# A nanobody against regulator of ribonuclease activity B

A tryptophan sits on a strand of our target, regulator of ribonuclease activity B from Balneolaceae, among aromatic and charged residues and close to a helix. The binder facing it is a nanobody. All structures and effects below come from computational prediction, and real binding may differ.

Target sequence: MKRSENINQEVVNNITRFGGDLDEERPVDFFLYFPSEYAAVQVEVELINLRFYTEVRYDELTEDWGLFANKKMNVTTERLEDIGNWMEQLANKYGGQYDGWGTVI

Starting nanobody: QVQLVESGGGLVQAGGSLRLSCAASGFLSNVILMGWYRQAPGKEREFVAAIRRRAGNTYYADSVKGRFTISRDNAKNTVYLQMNSLKPEDTAVYYCAVRDGPSSTTGEDYYYWGQGTQVTVSS

Co-folded model of the target and the binder:
């Protein structure tokens, strides 16, 4: 079992545990981090074109640039693994990294 | 829903070691910066160390670099702070802190705090 799959399954399990319905779409936040604002904005433009709502801001604690992206979707471990893989590849293209996802109930 | 359980504090002589633990549960996110802050009497709470739970990046205050090591056990949702070469100035209440990224695009950080554990370093 992949390490990222375990982490994704943990969050999916918590959604159900706290009364969420995995059959309904829900807002999902995705988190990426970059060494520069320029890099974050390059990825932001691509995500906006894919209909994500986005925000870029500096993280003073970790001294890097965060890109937050939101889209409504059904949550499954497989879907979140697939999205995470391509977000990681996109982030790595600009020297950044994908750091995961979260949602609300 | 989010729960934090801290342990590992105590009294130790200078030069000694302690290991703090913080178990966290109930998150609807795997984008979590977990770490430790400390507050000495009469001083403001200050950052000590943090780790990105998924990515694994670590961050340290200059005053603890080389002496403290933060690590994680994702299977147990637990973060550890190994504190070596302790000095009297490390005496403080140590708080586990979890920064869960915003569920919206507002960018405001959400912090969850433990109750704190006392670390006392005698000379």
């Amino acid at each position: 079992m992949k390490r990222s799959e375990n982490i994704n399954q943990e969050v999916v399990n918590n959604i159900t545990r706290f009364g969420g319905d995995l059959d309904e779409e829900r807002p999902v936040d995705f988190f990426l981090y970059f060494p520069s604002e320029y890099a974050a904005v390059q990825v932001e433009v691509e995500l906006i074109n894919l209909r994500f709502y986005t925000e870029v801001r500096y993280d003073e604690l970790t001294e890097d640039w965060g890109l937050f992206a939101n889209k409504k979707m059904n949550v499954t471990t497989e879907r979140l693994e697939d999205i995470g893989n391509w977000m990681e590849q996109l982030a790595n293209k600009y020297g950044g990294q994908y750091d995961g996802w979260g949602t609300v109930i | 829903q989010v729960q934090l359980v801290e342990s590992g504090g105590g009294l130790v002589q200078a030069g000694g070691s302690l290991r703090l633990s913080c178990a966290a549960s109930g998150f609807l996110s795997n984008v979590i910066l977990m770490g430790w802050y400390r507050q000495a009497p009469g001083k403001e709470r200050e950052f000590v160390a943090a780790i990105r739970r998924r990515a694994g990046n670590t961050y340290y205050a200059d005053s603890v670099k080389g002496r403290f090591t933060i690590s994680r056990d994702n299977a147990k949702n637990t973060v550890y702070l190994q504190m070596n070469s302790l000095k009297p100035e490390d005496t403080a209440v140590y708080y586990c802190a979890v920064r869960d990224g915003p569920s919206s695009t507002t960018g405001e950080d959400y912090y969850y705090w433990g109750q704190g554990t006392q670390v006392t370093v005698s000379s």

Numbering is sequential along each chain, without an antibody numbering scheme. Substitutions are always in the binder, and target residues are identified as such.

Initially, CDR1 lies against that tryptophan, target W101, and the helix carrying target N14. CDR2 brings arginines to acidic residues, while CDR3 reaches target F31, R57 and D59. Each mutant is built on and compared with the current lead, which at first is the starting nanobody.

## R99Y

R99Y sends predicted affinity sharply down. In the lead, this CDR3 arginine forms a salt bridge with target D59. Tyrosine cannot supply the positive charge, which may explain the drop, but the mutant's pose is too uncertain to interpret. We keep arginine.

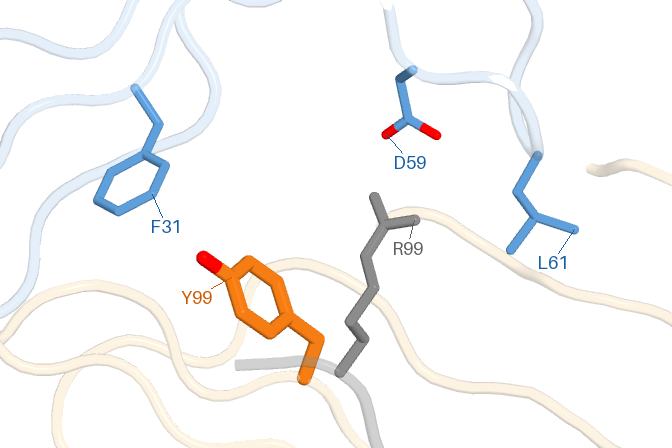
R99Y laid onto the earlier pose near target F31, D59 and L61, with the old side chain gray, the new one orange and target residues blue. Throughout, dashed lines are the polar contacts of just the one model drawn; only those that persist from model to model count as bonds in the text.

## G107L

The complex with G107L is likely about as tight as the current lead's. The CDR3 glycine's backbone hydrogen bond to target R57 disappears, and leucine finds no stable partner. Meanwhile, binder N30 gains packing on target G100, and binder P102 on target F68. These changes may offset one another, and the lead is unchanged.

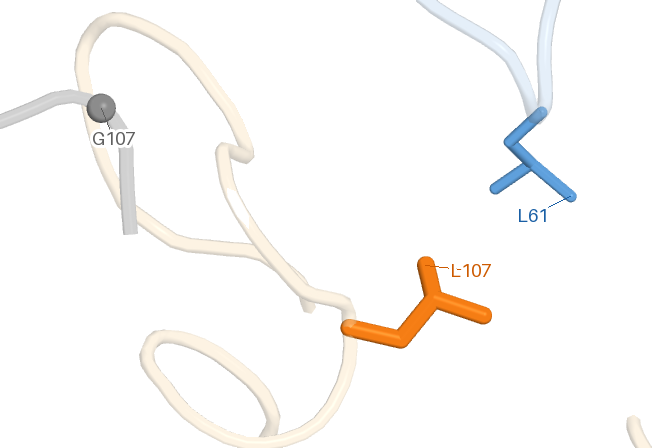
G107L near target L61, with the old binder laid onto the new pose.

## G26Q + S104A

For G26Q + S104A, the expected effect on affinity is beneficial. In CDR1, glycine only grazes target N14 and F18, whereas glutamine packs against them. In CDR3, serine has no consistent contact, whereas alanine rests on target D29 and hydrogen-bonds to it through its backbone. Binder L28 loses contact with target I15 and T103. This mutant alone cannot divide the credit, and both substitutions enter the lead.

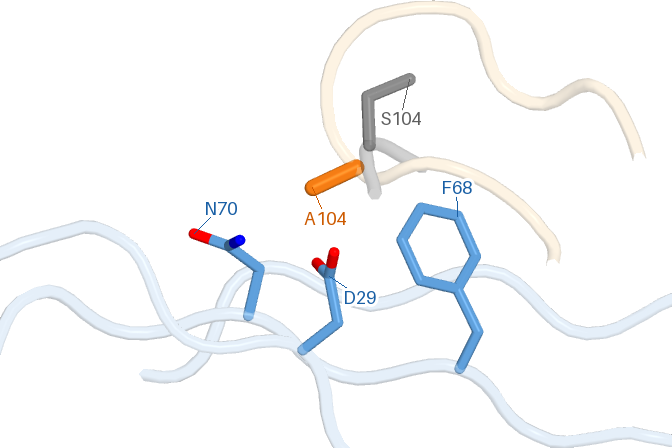
S104A with target D29, F68 and N70.

## R53N + A104Y

R53N + A104Y has lower predicted affinity than the current lead. In CDR2, a salt bridge to target E10 gives way to a backbone hydrogen bond with target R3. Tyrosine at 104 packs on target F31 and G66 instead of D29, while binder P102 loses target F31 and binder G107 loses target R57. The large ring may displace existing contacts, though the lost charge could also matter. Neither substitution is kept.

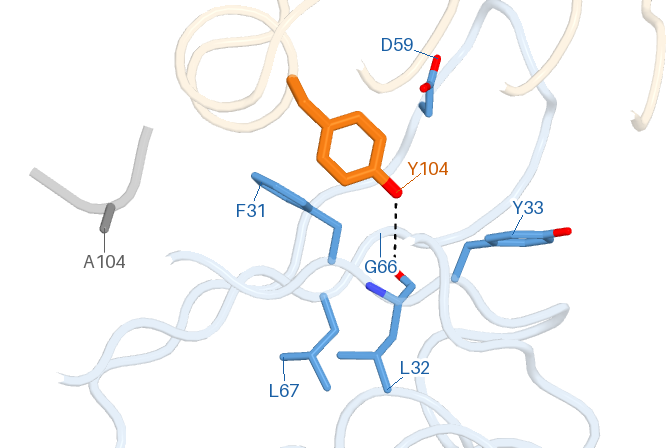
A104Y near target F31, Y33, D59 and G66, with the old binder laid onto the new pose.

## R53V + G107M

R53V + G107M is predicted to bind less strongly than the current lead. Valine gives up the salt bridge to target E10 without replacing it. Methionine loses glycine's backbone bond and merely brushes target R57 and F68. Binder V31 also leaves target F31 and G100. Since leucine at 107 is tolerated, the arginine is a reasonable suspect, but neither change is isolated. The lead stands.

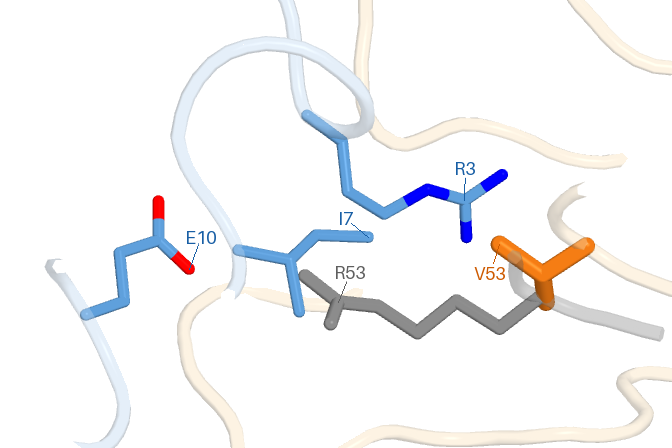
R53V with target R3, I7 and E10.

## R99F

R99F brings a steep fall in predicted affinity. Phenylalanine makes no lasting contact in place of the salt bridge to target D59, and binder L33 and G107 lose target L61 and R57, respectively. Both aromatic replacements fare badly as single substitutions, suggesting that this spot needs a flexible, positive side chain. Arginine stays.

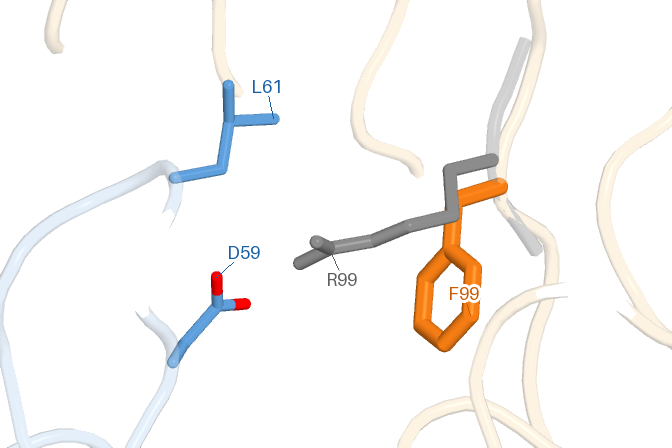
R99F with target D59 and L61.

## V31L + Y59Q

With V31L + Y59Q, the complex is likely looser than the current lead's. The CDR1 valine fits against target F31, G100 and W101; leucine keeps F31 and reaches D99 but leaves the other two. In CDR2, glutamine only skims target T62, where tyrosine packs. Either poorer fit could outweigh a new salt bridge from binder R52 to target D59. We discard both.

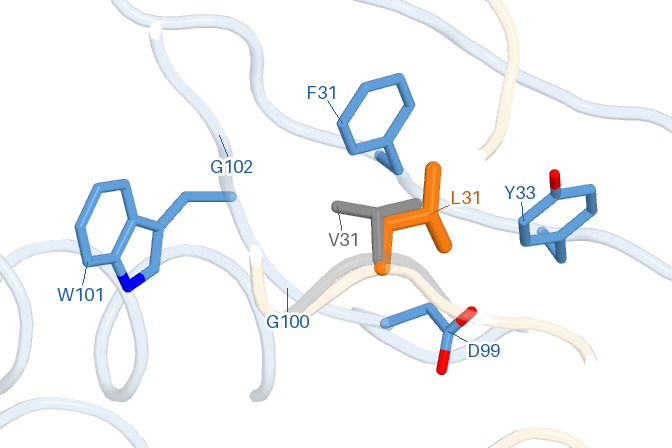
V31L with target F31, Y33, D99, G100 and W101.

## Q26G

Reverting with Q26G is expected to benefit affinity. Glutamine's packing on target N14 and F18 goes, as does binder L28's contact with F18. However, L28 regains target I15, V104 and its backbone hydrogen bond with T103, so glycine may let CDR1 settle better.

This becomes the lead. It differs from the start only by S104A, so the earlier predicted gain can now be assigned to alanine.

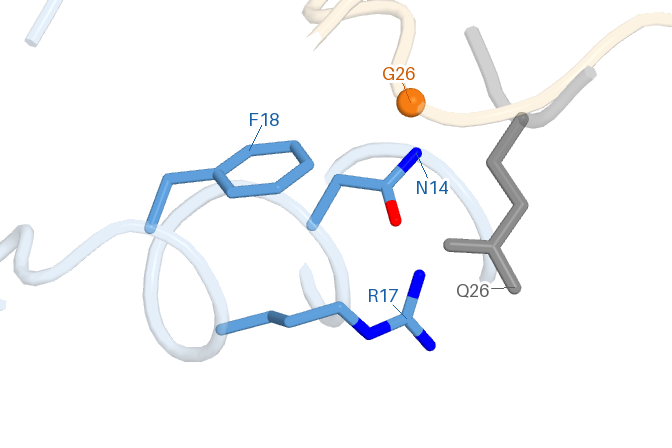
Q26G with target N14, R17 and F18.

## N30S + P102W

N30S + P102W has much higher predicted affinity than the current lead. In CDR1, serine drops asparagine's contacts with target N8 and G100, but retains packing on target I7 and hydrogen bonding to the backbone of target W101. In CDR3, proline touches target R57 and F68; tryptophan keeps these and extends across target F31, E55, G66 and L67.

A broad ring suits this patch of aromatic rings and long charged side chains, although the two substitutions are not tested separately. Binder I32 also gains target I7, while binder L28 trades target T103 and V104 for F18. Both substitutions are carried forward.

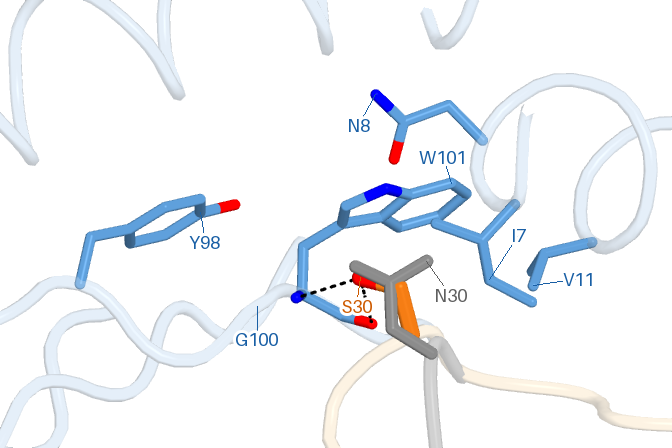
N30S with target I7, N8, G100 and W101.

## L28V + S30L

L28V + S30L is predicted to bind far less strongly than the current lead. L28 spans target N14, I15, F18 and I105, whereas the shorter valine scarcely reaches the helix. Leucine at 30 packs around target W101 but loses serine's hydrogen bonds to its backbone, and binder V31 loses target F31, D99 and G100. Added hydrophobic bulk seems a poor exchange for that arrangement. Neither is kept.

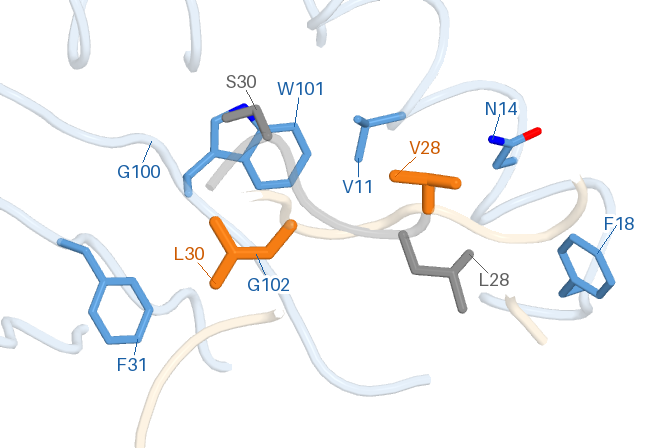
L28V + S30L with target V11, N14, F18, F31 and W101.

## L28V + G107Y

L28V + G107Y pushes predicted affinity far down. Valine now touches target F18 and I105 but again lacks leucine's packing on N14 and I15. Tyrosine at 107 hydrogen-bonds to target E55, while glycine's bond to target R57 and binder A104's packing on E55 disappear. Two poor results with L28V suggest that leucine's reach matters, though each includes another substitution. The lead stays.

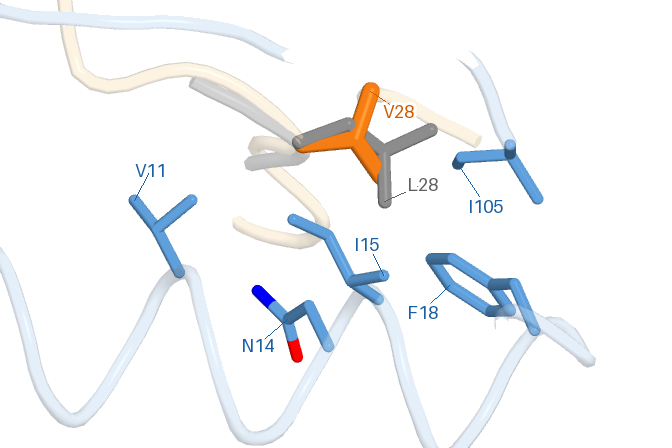
L28V with target N14, I15, F18 and I105.

## F27Q

The F27Q complex is likely far looser than the current lead's. This CDR1 phenylalanine contacts the target through a backbone hydrogen bond to N14, so its ring might look dispensable. With glutamine, however, the pose shifts: residue 27 rests on target I105, and binder L28 loses target N14, I15 and F18. The ring probably supports the loop's shape, and we retain it.

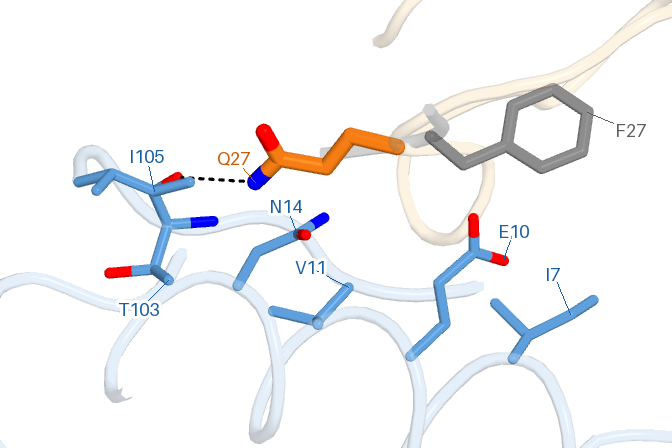
F27Q with target V11, N14, T103 and I105.

## R52T + A55L

The expected effect of R52T + A55L on affinity is strongly detrimental. In CDR2, R52 packs on target Y33, hydrogen-bonds to target T62 and forms salt bridges with target D64 and D99. Short, neutral threonine keeps none of this. Leucine at 55 packs on target Q97, which alanine only grazes, but that probably cannot repay an abandoned acidic patch. We keep neither.

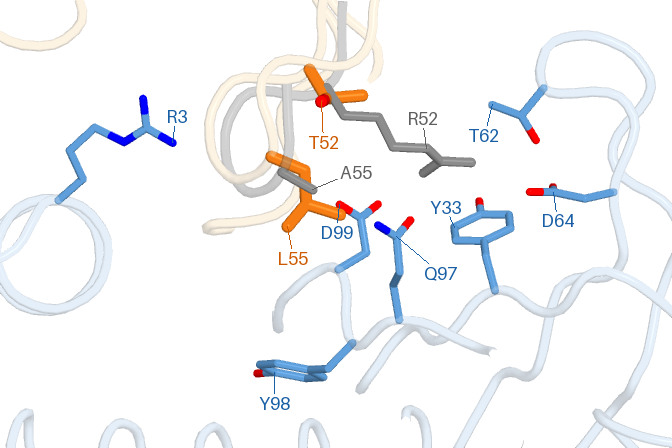
R52T + A55L with target Y33, T62, D64, Q97 and D99.

## S30G + A104P

S30G + A104P has much lower predicted affinity than the current lead. Glycine loses serine's packing on target I7 and its hydrogen bonds to target W101. Proline keeps alanine's present contacts, target E55 and F68, and adds Y53. Further away, binder R54 loses its bonds to target E88 and Y98. A more flexible CDR1 or a constrained CDR3 could be responsible. The lead is unchanged.

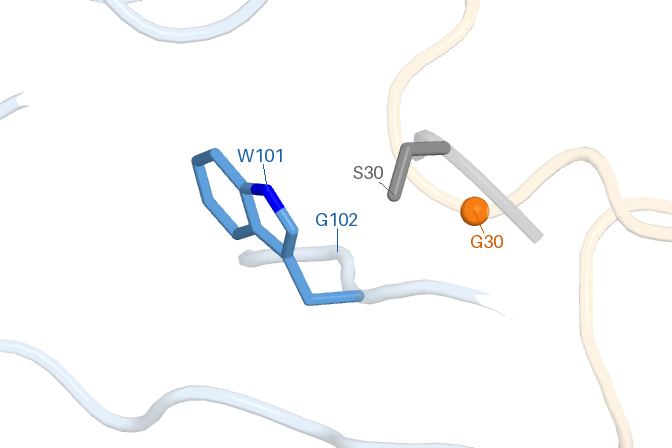
S30G near target W101 and G102, with the old binder laid onto the new pose.

## R54S + A104R

R54S + A104R is predicted to bind much more weakly than the current lead. In CDR2, R54 forms a salt bridge with target E88, hydrogen-bonds to the backbone of target Y98 and packs on Y98 and D99. Serine instead hydrogen-bonds with target R3 and D99, but cannot pair charges with E88. Arginine at 104 loses alanine's packing and finds no regular partner, even with target E55 nearby. Either loss could matter, and both substitutions are dropped.

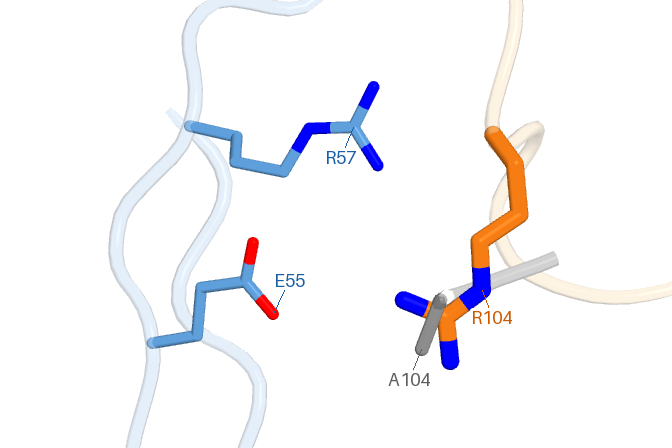
A104R near target E55 and R57, with the old binder laid onto the new pose.

## S29G + S30N

S29G + S30N lowers predicted affinity sharply. At CDR1 position 29, both serine and glycine lie at the fringe of target V11, W101 and G102. Asparagine at 30 retains serine's contacts and adds more with target G100 and W101, while binder I32 loses target I7 and binder W102 loses target E55. These contacts do not clearly explain so large a drop, and glycine's flexibility may contribute. Neither is kept.

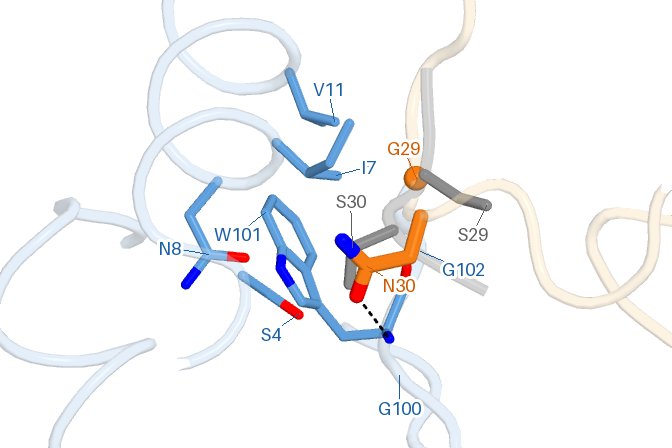
S29G + S30N with target I7, V11, G100, W101 and G102.

## What the target wants from a binder

The best design overall carries N30S + P102W + S104A. Its interface is confidently modelled, and its predicted affinity is far above the start's.

Final nanobody: QVQLVESGGGLVQAGGSLRLSCAASGFLSSVILMGWYRQAPGKEREFVAAIRRRAGNTYYADSVKGRFTISRDNAKNTVYLQMNSLKPEDTAVYYCAVRDGWSATTGEDYYYWGQGTQVTVSS

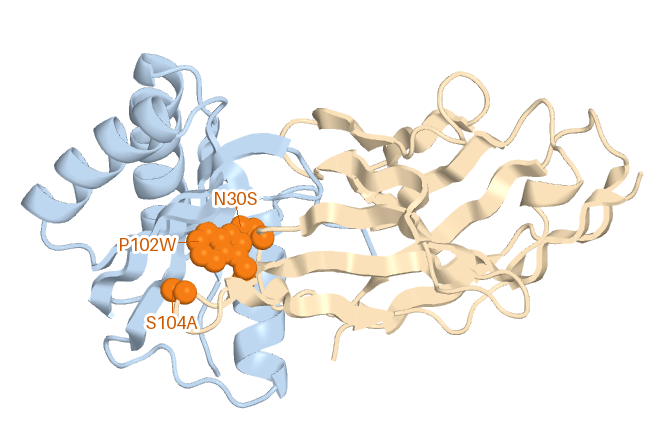
The final complex, with the target pale blue, the binder pale orange and side chains that differ from the start as orange spheres.

In CDR1, the predictions favor glycine at 26, phenylalanine at 27 and a leucine at 28 that reaches target N14, I15 and F18. They favor a small polar serine at 30, bonded to the backbone of target W101, beside a compact valine at 31.

Against the acidic residues, they favor arginines: binder R52 for target D64 and D99, binder R54 for target E88, and binder R99 for target D59. In CDR3, they also favor tryptophan at 102, over target F31 and F68, and a small alanine at 104.

Positions 27 and 99 and the choices at 26 and 104 have the most direct support; the rest depend on paired substitutions. The predictions argue against removing these arginines, shortening L28, placing bulk at 30 or 104, and adding contacts at the expense of a neighbor's fit.